# Designing a minibinder for a 2Fe-2S ferredoxin-type domain-containing protein

Our target is a 2Fe-2S ferredoxin-type domain-containing protein: MTDIRRADVLDPEAPDTADPRIVVIDRDGEHHRLDWEPDQSLMEVLRDNGLPILASCGGTASCATCHVFLDPQVTAELGERSEDEQELLEETESFDTARSRLSCQVERSTALDGITVTLAPEE

We start from this binder: GPYYLYYKYKYIRMKTIFLLRYIRMKIRRLGGEKARRLMRKYRRIKRKIMEKFRYLRRKIMRLMQ

Co-folded model of the target and the binder:
């Protein structure tokens, strides 16, 4: 939240100082700052913004084509992957225990405001 | 050569994954508590196998440098 005293002087409706948008690093290393809407999974954010994520199973955790990397701290805060998600991720060559998630299994929350998401290599 | 090793690695990994998926299907067809217990064992074993493949891949890629 912006300091109220400063808001009084400049703009009382000034937004919070933290940017809630996520930063997506694509496979070419380009950074994309994206809005995450309440009704979207992380996979849907990526697809709806034209990022090259292939969600062959449509977000049902039946494939690993929506594989992303999150910072280890973020991954730890999300809790354990489901058994199905874990199994699918472990089949990938790029699986990283500390960072790997299926983006279709990641729902929006304020704990995820401002995170960085990296697209996993195509396999 | 090391490129031959990478080819063999990919082939053996592919066949192993197909076999694991076949075993998974057989376990799930059992149903009930027996299937759940066997799936836990299956997942632990598969995890170790896939970890070994990823380790082996890293070694082969190092040789290809």
């Amino acid at each position: 939240m912006t300091d109220i005293r400063r808001a009084d002087v400049l703009d009382p409706e000034a937004p919070d100082t933290a940017d809630p948008r996520i930063v997506v690093i694509d496979r070419d290393g380009e950074h994309h700052r994206l809005d995450w809407e309440p009704d979207q999974s992380l996979m849907e954010v990526l697809r709806d913004n034209g990022l090259p994520i292939l969600a062959s199973c449509g977000g049902t955790a039946s494939c690993a084509t929506c594989h992303v990397f999150l910072d280890p701290q973020v991954t730890a805060e999300l809790g354990e992957r489901s058994e199905d998600e874990q199994e699918l991720l472990e089949e990938t060559e790029s699986f990283d225990t500390a960072r790997s998630r299926l983006s279709c299994q990641v729902e929006r929350s304020t704990a995820l405001d401002g995170i960085t998401v990296t697209l996993a290599p195509e396999e | 050569g090391p490129y031959y090793l990478y080819y063999k690695y990919k082939y053996i990994r592919m066949k192993t994954i197909f076999l694991l998926r076949y075993i998974r299907m057989k376990i799930r067809r059992l149903g009930g508590e027996k299937a759940r217990r066997l799936m836990r064992k299956y997942r632990r074993i598969k995890r170790k196998i896939m970890e070994k493949f990823r380790y082996l891949r890293r070694k082969i890629m190092r040789l290809m440098q």

All structures here are computed, and every effect on binding is an estimate that no experiment has tested.

## The target's acidic helix and the loop beside it

We begin with K46Y, and predicted binding is much weaker. On the binder's second helix, K46 lies against the target's E87 and E91 and forms salt bridges with them. The variant has no reliable pose, so we can only infer that bulky tyrosine fits poorly between these glutamates.

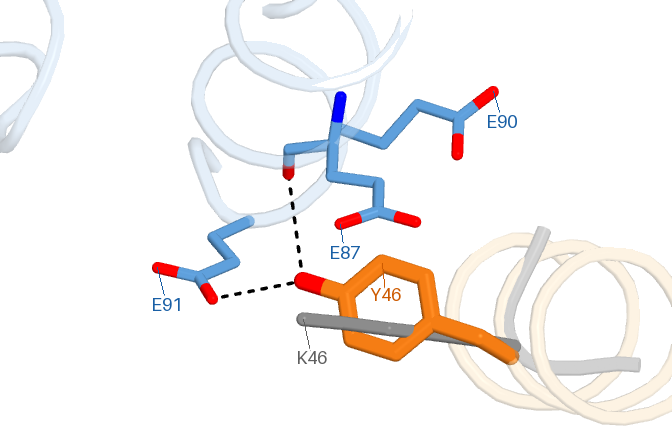
K46Y near the target's E87, E90 and E91, with the old side chain gray, the new one orange and target residues blue. The close-ups each come from a single predicted structure, whose polar contacts are dashed; the text follows the consensus of the predictions, so the two can differ.

Round two, R43Q+R54H, is computed to be unfavorable. Binder R43 pairs with the target's E83, D84 and E87, while binder R54 hydrogen-bonds to the backbone of E90 and rests on E93 and F95. Both replacements are shorter and largely uncharged, but with no settled pose we cannot divide the blame.

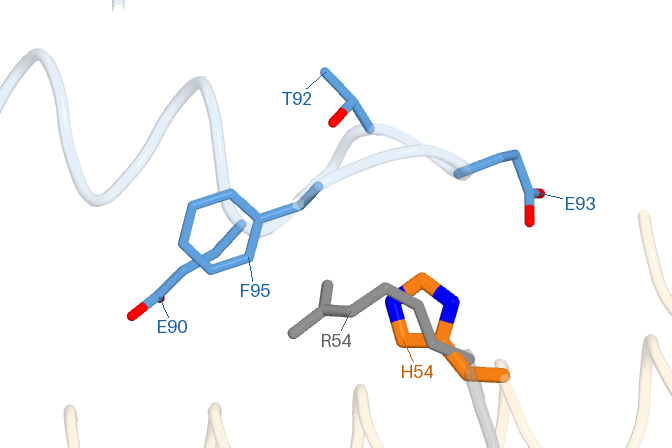
R54H with the target's E90, T92, E93 and F95.

With R13K, on the binder's first helix, predicted affinity is about the same. Lysine keeps arginine's hydrogen bond to the target's E91 backbone and trades packing on E93 for a salt bridge. Binder I17 and R43 gain packing, but K46 lets go of target E87, so the changes may cancel. We keep the starting design.

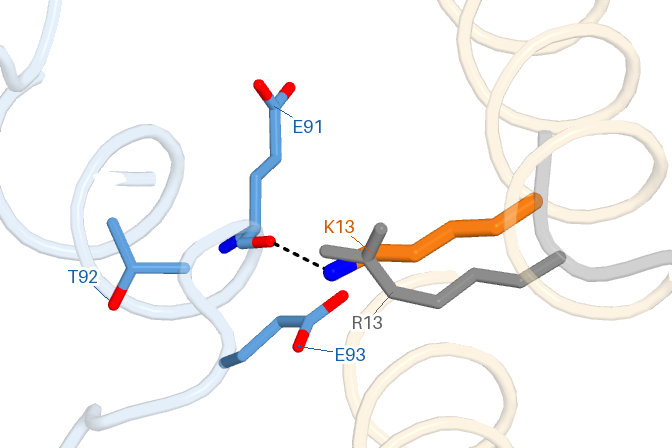
R13K with the target's E91, T92 and E93.

Next comes R24E, and the modelled interface deteriorates. R24, also on the first helix, forms salt bridges with the target's D84 and E87. Glutamate would probably repel those partners, and the variant finds no dependable placement.

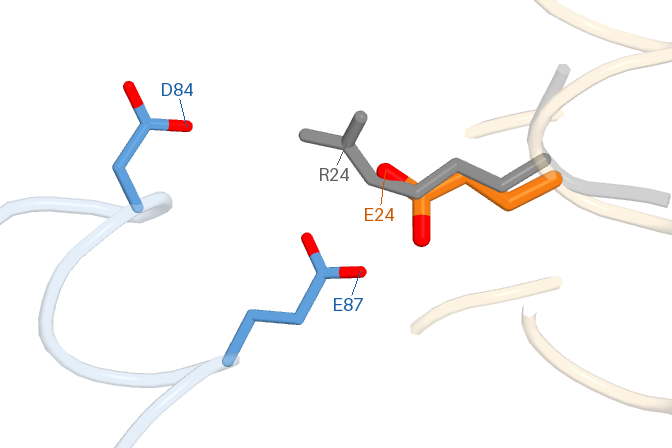
R24E with the target's D84 and E87.

For Y6H+M50Y, predicted affinity is far lower. Binder Y6 only grazes target E93, whereas M50, on the second helix, nestles against E90 and E91. A rigid ring may fit worse than flexible methionine, but the pose is uncertain and neither mutation is tested alone.

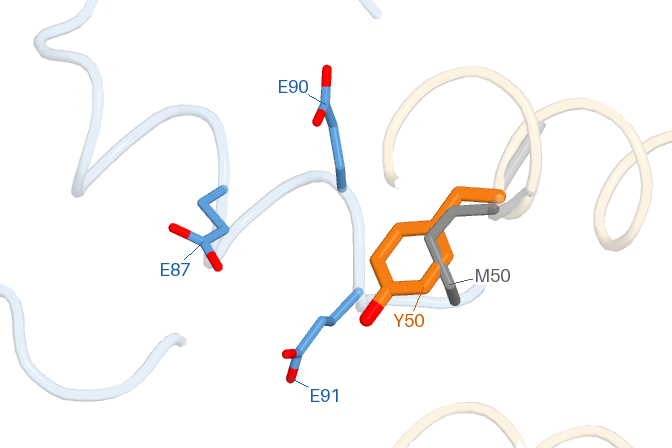
M50Y laid onto the earlier design's pose, with the target's E87, E90 and E91.

## E93 and the neighboring glutamates

Round six is R57N, and predicted binding is stronger. Near the end of the second helix, asparagine still touches target E93 but gives up arginine's salt bridge. Binder R13 now forms that bridge, and Y9 packs against E93. Perhaps the smaller residue lets the first helix engage this glutamate better. R57N becomes our working design.

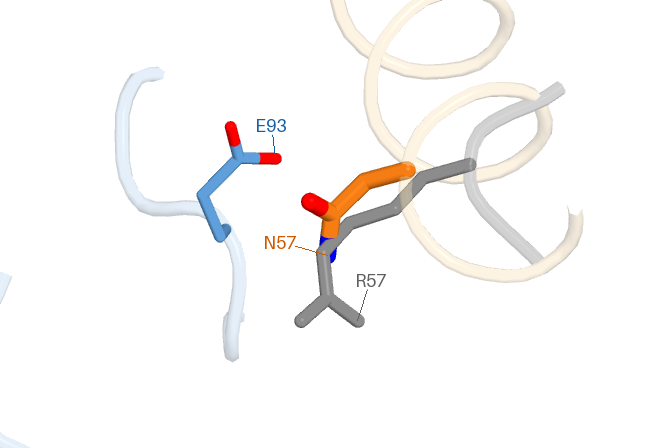
R57N with the target's E93.

We add R13L+R47M, which is computed to be strongly unfavorable. Binder R13 engages the target's E91 backbone and E93, and R47 forms a salt bridge with E90. Hydrophobic side chains can supply neither the hydrogen bond nor the charges, which may be why no clear pose emerges. Their separate costs are unknown.

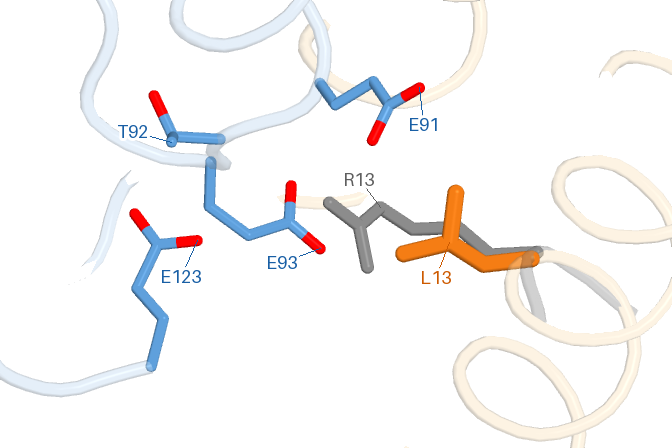
R13L laid onto the earlier design's pose, with the target's E91, T92, E93 and E123.

With R43Y+R47F, the modelled interface deteriorates sharply. These second-helix arginines pair with the target's helix, R43 with E83 and E87, and R47 with E90. The variant cannot be placed reliably, suggesting that the aromatic pair is a poor substitute for positive charge here.

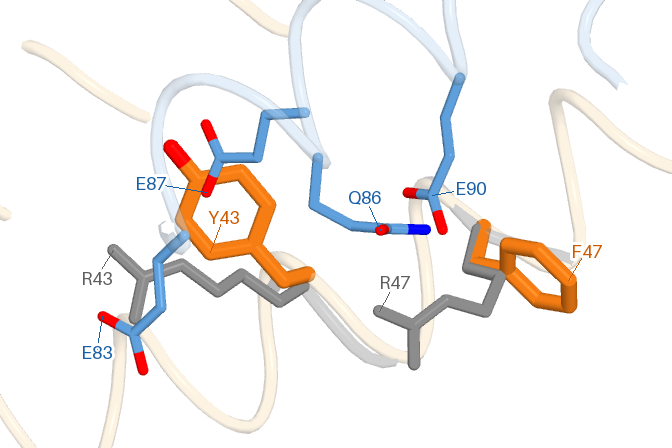
R43Y+R47F laid onto the earlier design's pose, with the target's E83, Q86, E87 and E90.

## The binder's first helix

Round nine tries R24E on the working design, and predicted binding is much weaker. R24 still bridges to the target's D84 and E87, and reversing its charge again leaves the pose unresolved. Repulsion would explain the result in both backgrounds.

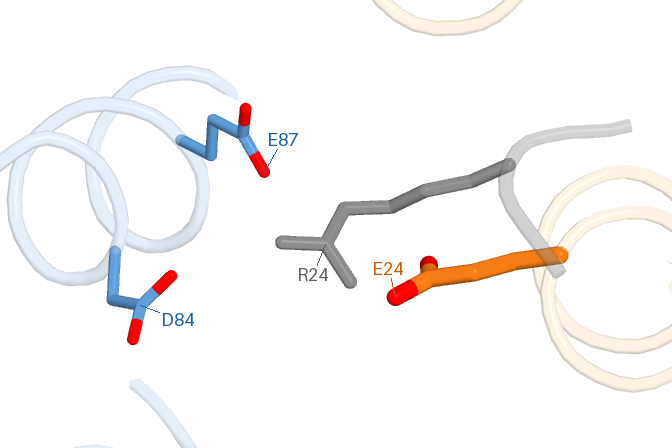
R24E with the target's D84 and E87.

Now take R13K alongside N57: predicted affinity is higher. Lysine preserves the hydrogen bond to the target's E91 backbone, along with the packing and salt bridge at E93, and binder I17 settles against E91. I17 did that in round three too, but this time K46 keeps its hold on E87, which may explain the difference. A mutation's value can depend on its background. We carry R13K forward.

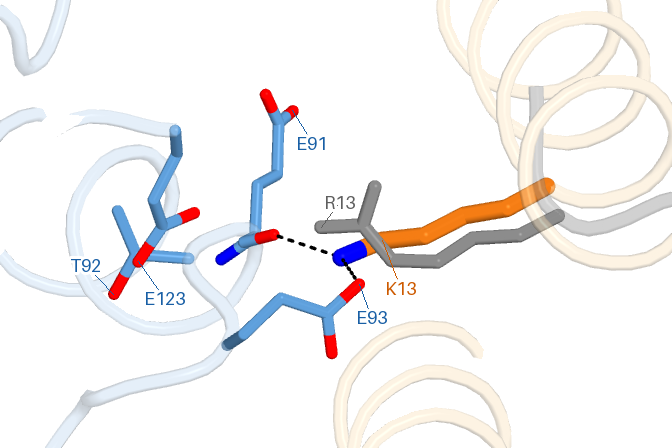
R13K with the target's E91, T92, E93 and E123.

## The binder's second helix and the target's E90 to F95

M50E is computed to be highly unfavorable, and it yields no trustworthy pose. Where methionine packs against the target's E90 and E91, glutamate would add negative charge among acids. Together with the earlier tyrosine variant, this suggests a place for a flexible, nonpolar side chain.

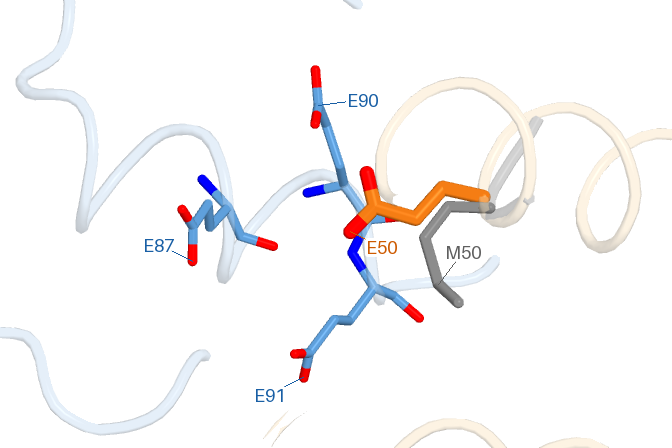
M50E laid onto the earlier design's pose, with the target's E87, E90 and E91.

Round twelve isolates R54H, and predicted affinity is far lower. Histidine keeps the hydrogen bond to the target's E90 backbone but loses the packing on E93 and F95. Arginine's reach across this loop, and perhaps its charge, seem to matter.

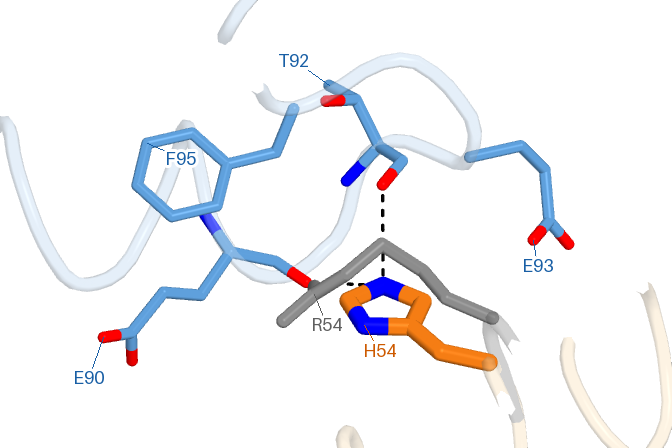
R54H with the target's E90, T92, E93 and F95.

What about Y9K+R54H? Predicted binding is again much weaker. Binder K9 forms a salt bridge with target E93 in place of tyrosine's hydrogen bond and packing. H54 holds the E90 backbone and now packs against and hydrogen-bonds to E93, but still misses F95. Elsewhere, binder R43 gains a bridge to D84 and K13 loses its packing on E93. The new polar contacts do not appear to make up for the loss of R54, and Y9K's own effect remains unclear.

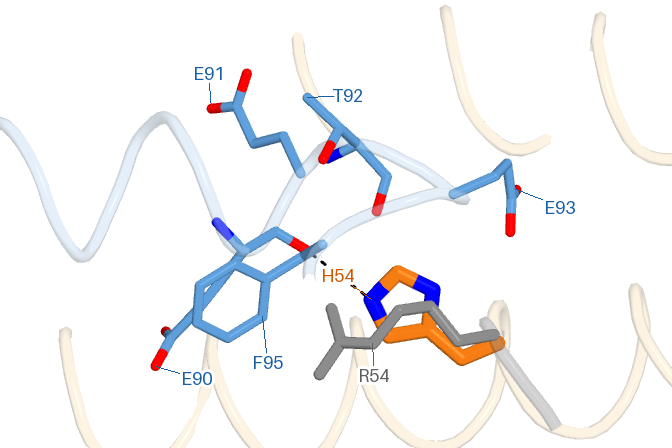
R54H with the target's E90, E91, T92, E93 and F95.

With N57K, the modelled interface deteriorates markedly. Lysine keeps touching target E93 and restores a salt bridge there, and binder R43 gains one with D84. However, binder R54 comes away from E93 and F95, and M50 from E90. Since arginine also does worse than asparagine at 57, a long, positive side chain here may disturb more useful contacts nearby.

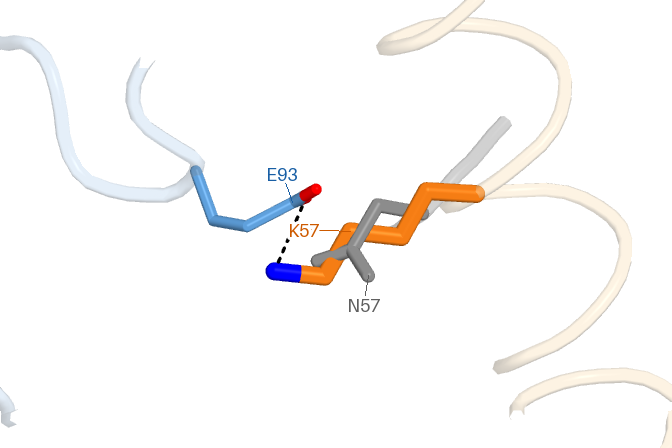
N57K with the target's E93.

## Beside E91 and off the contact surface

Round fifteen, K46H+L56I, is computed to be favorable. Binder H46 replaces lysine's salt bridges to the target's E87 and E91 with packing against both and a hydrogen bond to E91. So charge seems dispensable here, and a compact polar ring may fit where tyrosine does not. Neither leucine nor isoleucine at binder position 56 touches the target consistently, but we cannot separate the two mutations' contributions. Both join the working design.

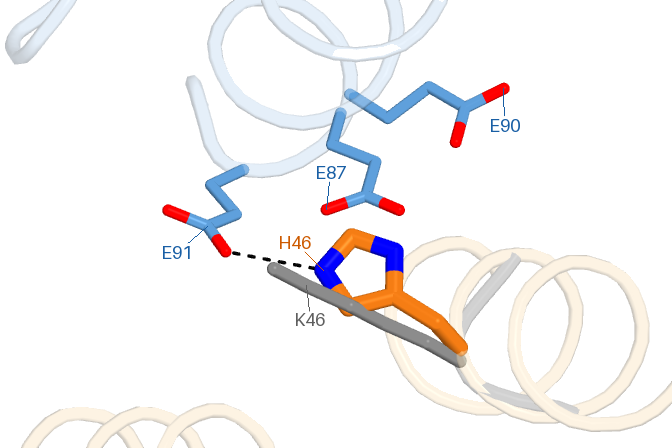
K46H with the target's E87, E90 and E91.

For L20F, predicted binding is essentially unchanged. Neither side chain at this first-helix position makes lasting contact with the target. Binder R21 gains a salt bridge to target E87 without evident benefit, and we keep L20.

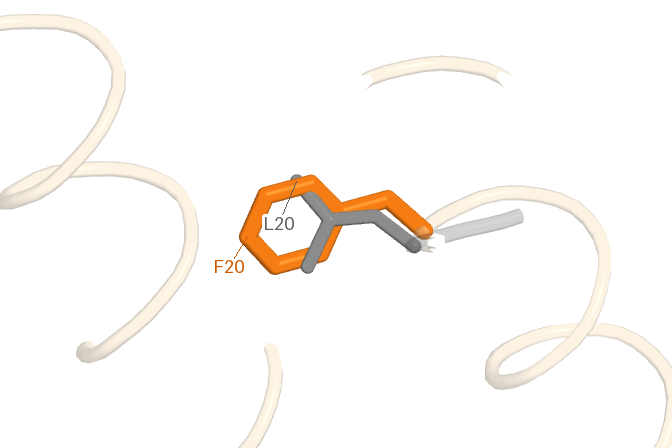
L20F, with no target residue close enough to be drawn.

## What the target asks of a binder

The best design carries R13K+K46H+L56I+R57N: GPYYLYYKYKYIKMKTIFLLRYIRMKIRRLGGEKARRLMRKYRRIHRKIMEKFRYINRKIMRLMQ

Its interface is modelled with confidence, and its predicted binding is much stronger than that of the starting design.

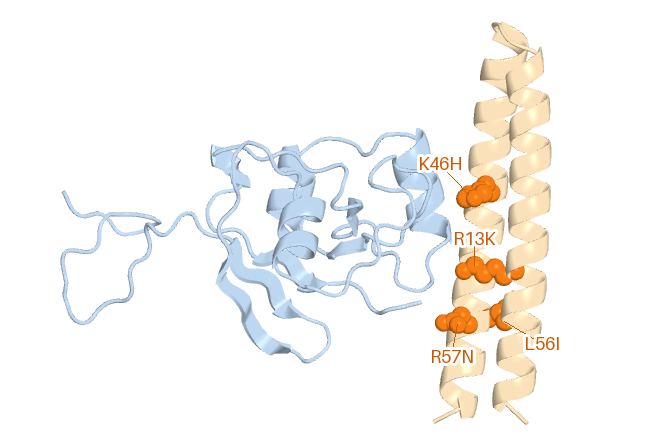
The whole final complex, with the target pale blue, the binder pale orange and side chains that differ from the start as orange spheres.

The predictions favor positive side chains along the target's acidic helix. Binder R43 meets E83, R28 meets D84, R24 meets E87, R47 meets E90 and R21 meets E91. Of these, only R24 is tested alone; the evidence for R43 and R47 comes from paired mutations, and R21 and R28 are never changed.

Around the target's E90 and E91, the predictions also favor close packing, from flexible M50, from I17 and from the compact, hydrogen-bonding H46 that arrives with L56I. At the target's loop, they favor a long arginine at binder position 54, holding the E90 backbone and reaching E93 and F95. Target E93 is met by Y9, by a lysine at 13 that also holds the E91 backbone, and by a small, neutral asparagine at 57.

The models argue against acids at binder positions 24 and 50, tyrosine at 46, histidine at 54, and the tested swaps of arginine pairs for hydrophobic or aromatic residues. They also disfavor long, positive residues at 57. Even on this acidic surface, an extra salt bridge can come with weaker predicted binding when the packing around it is lost.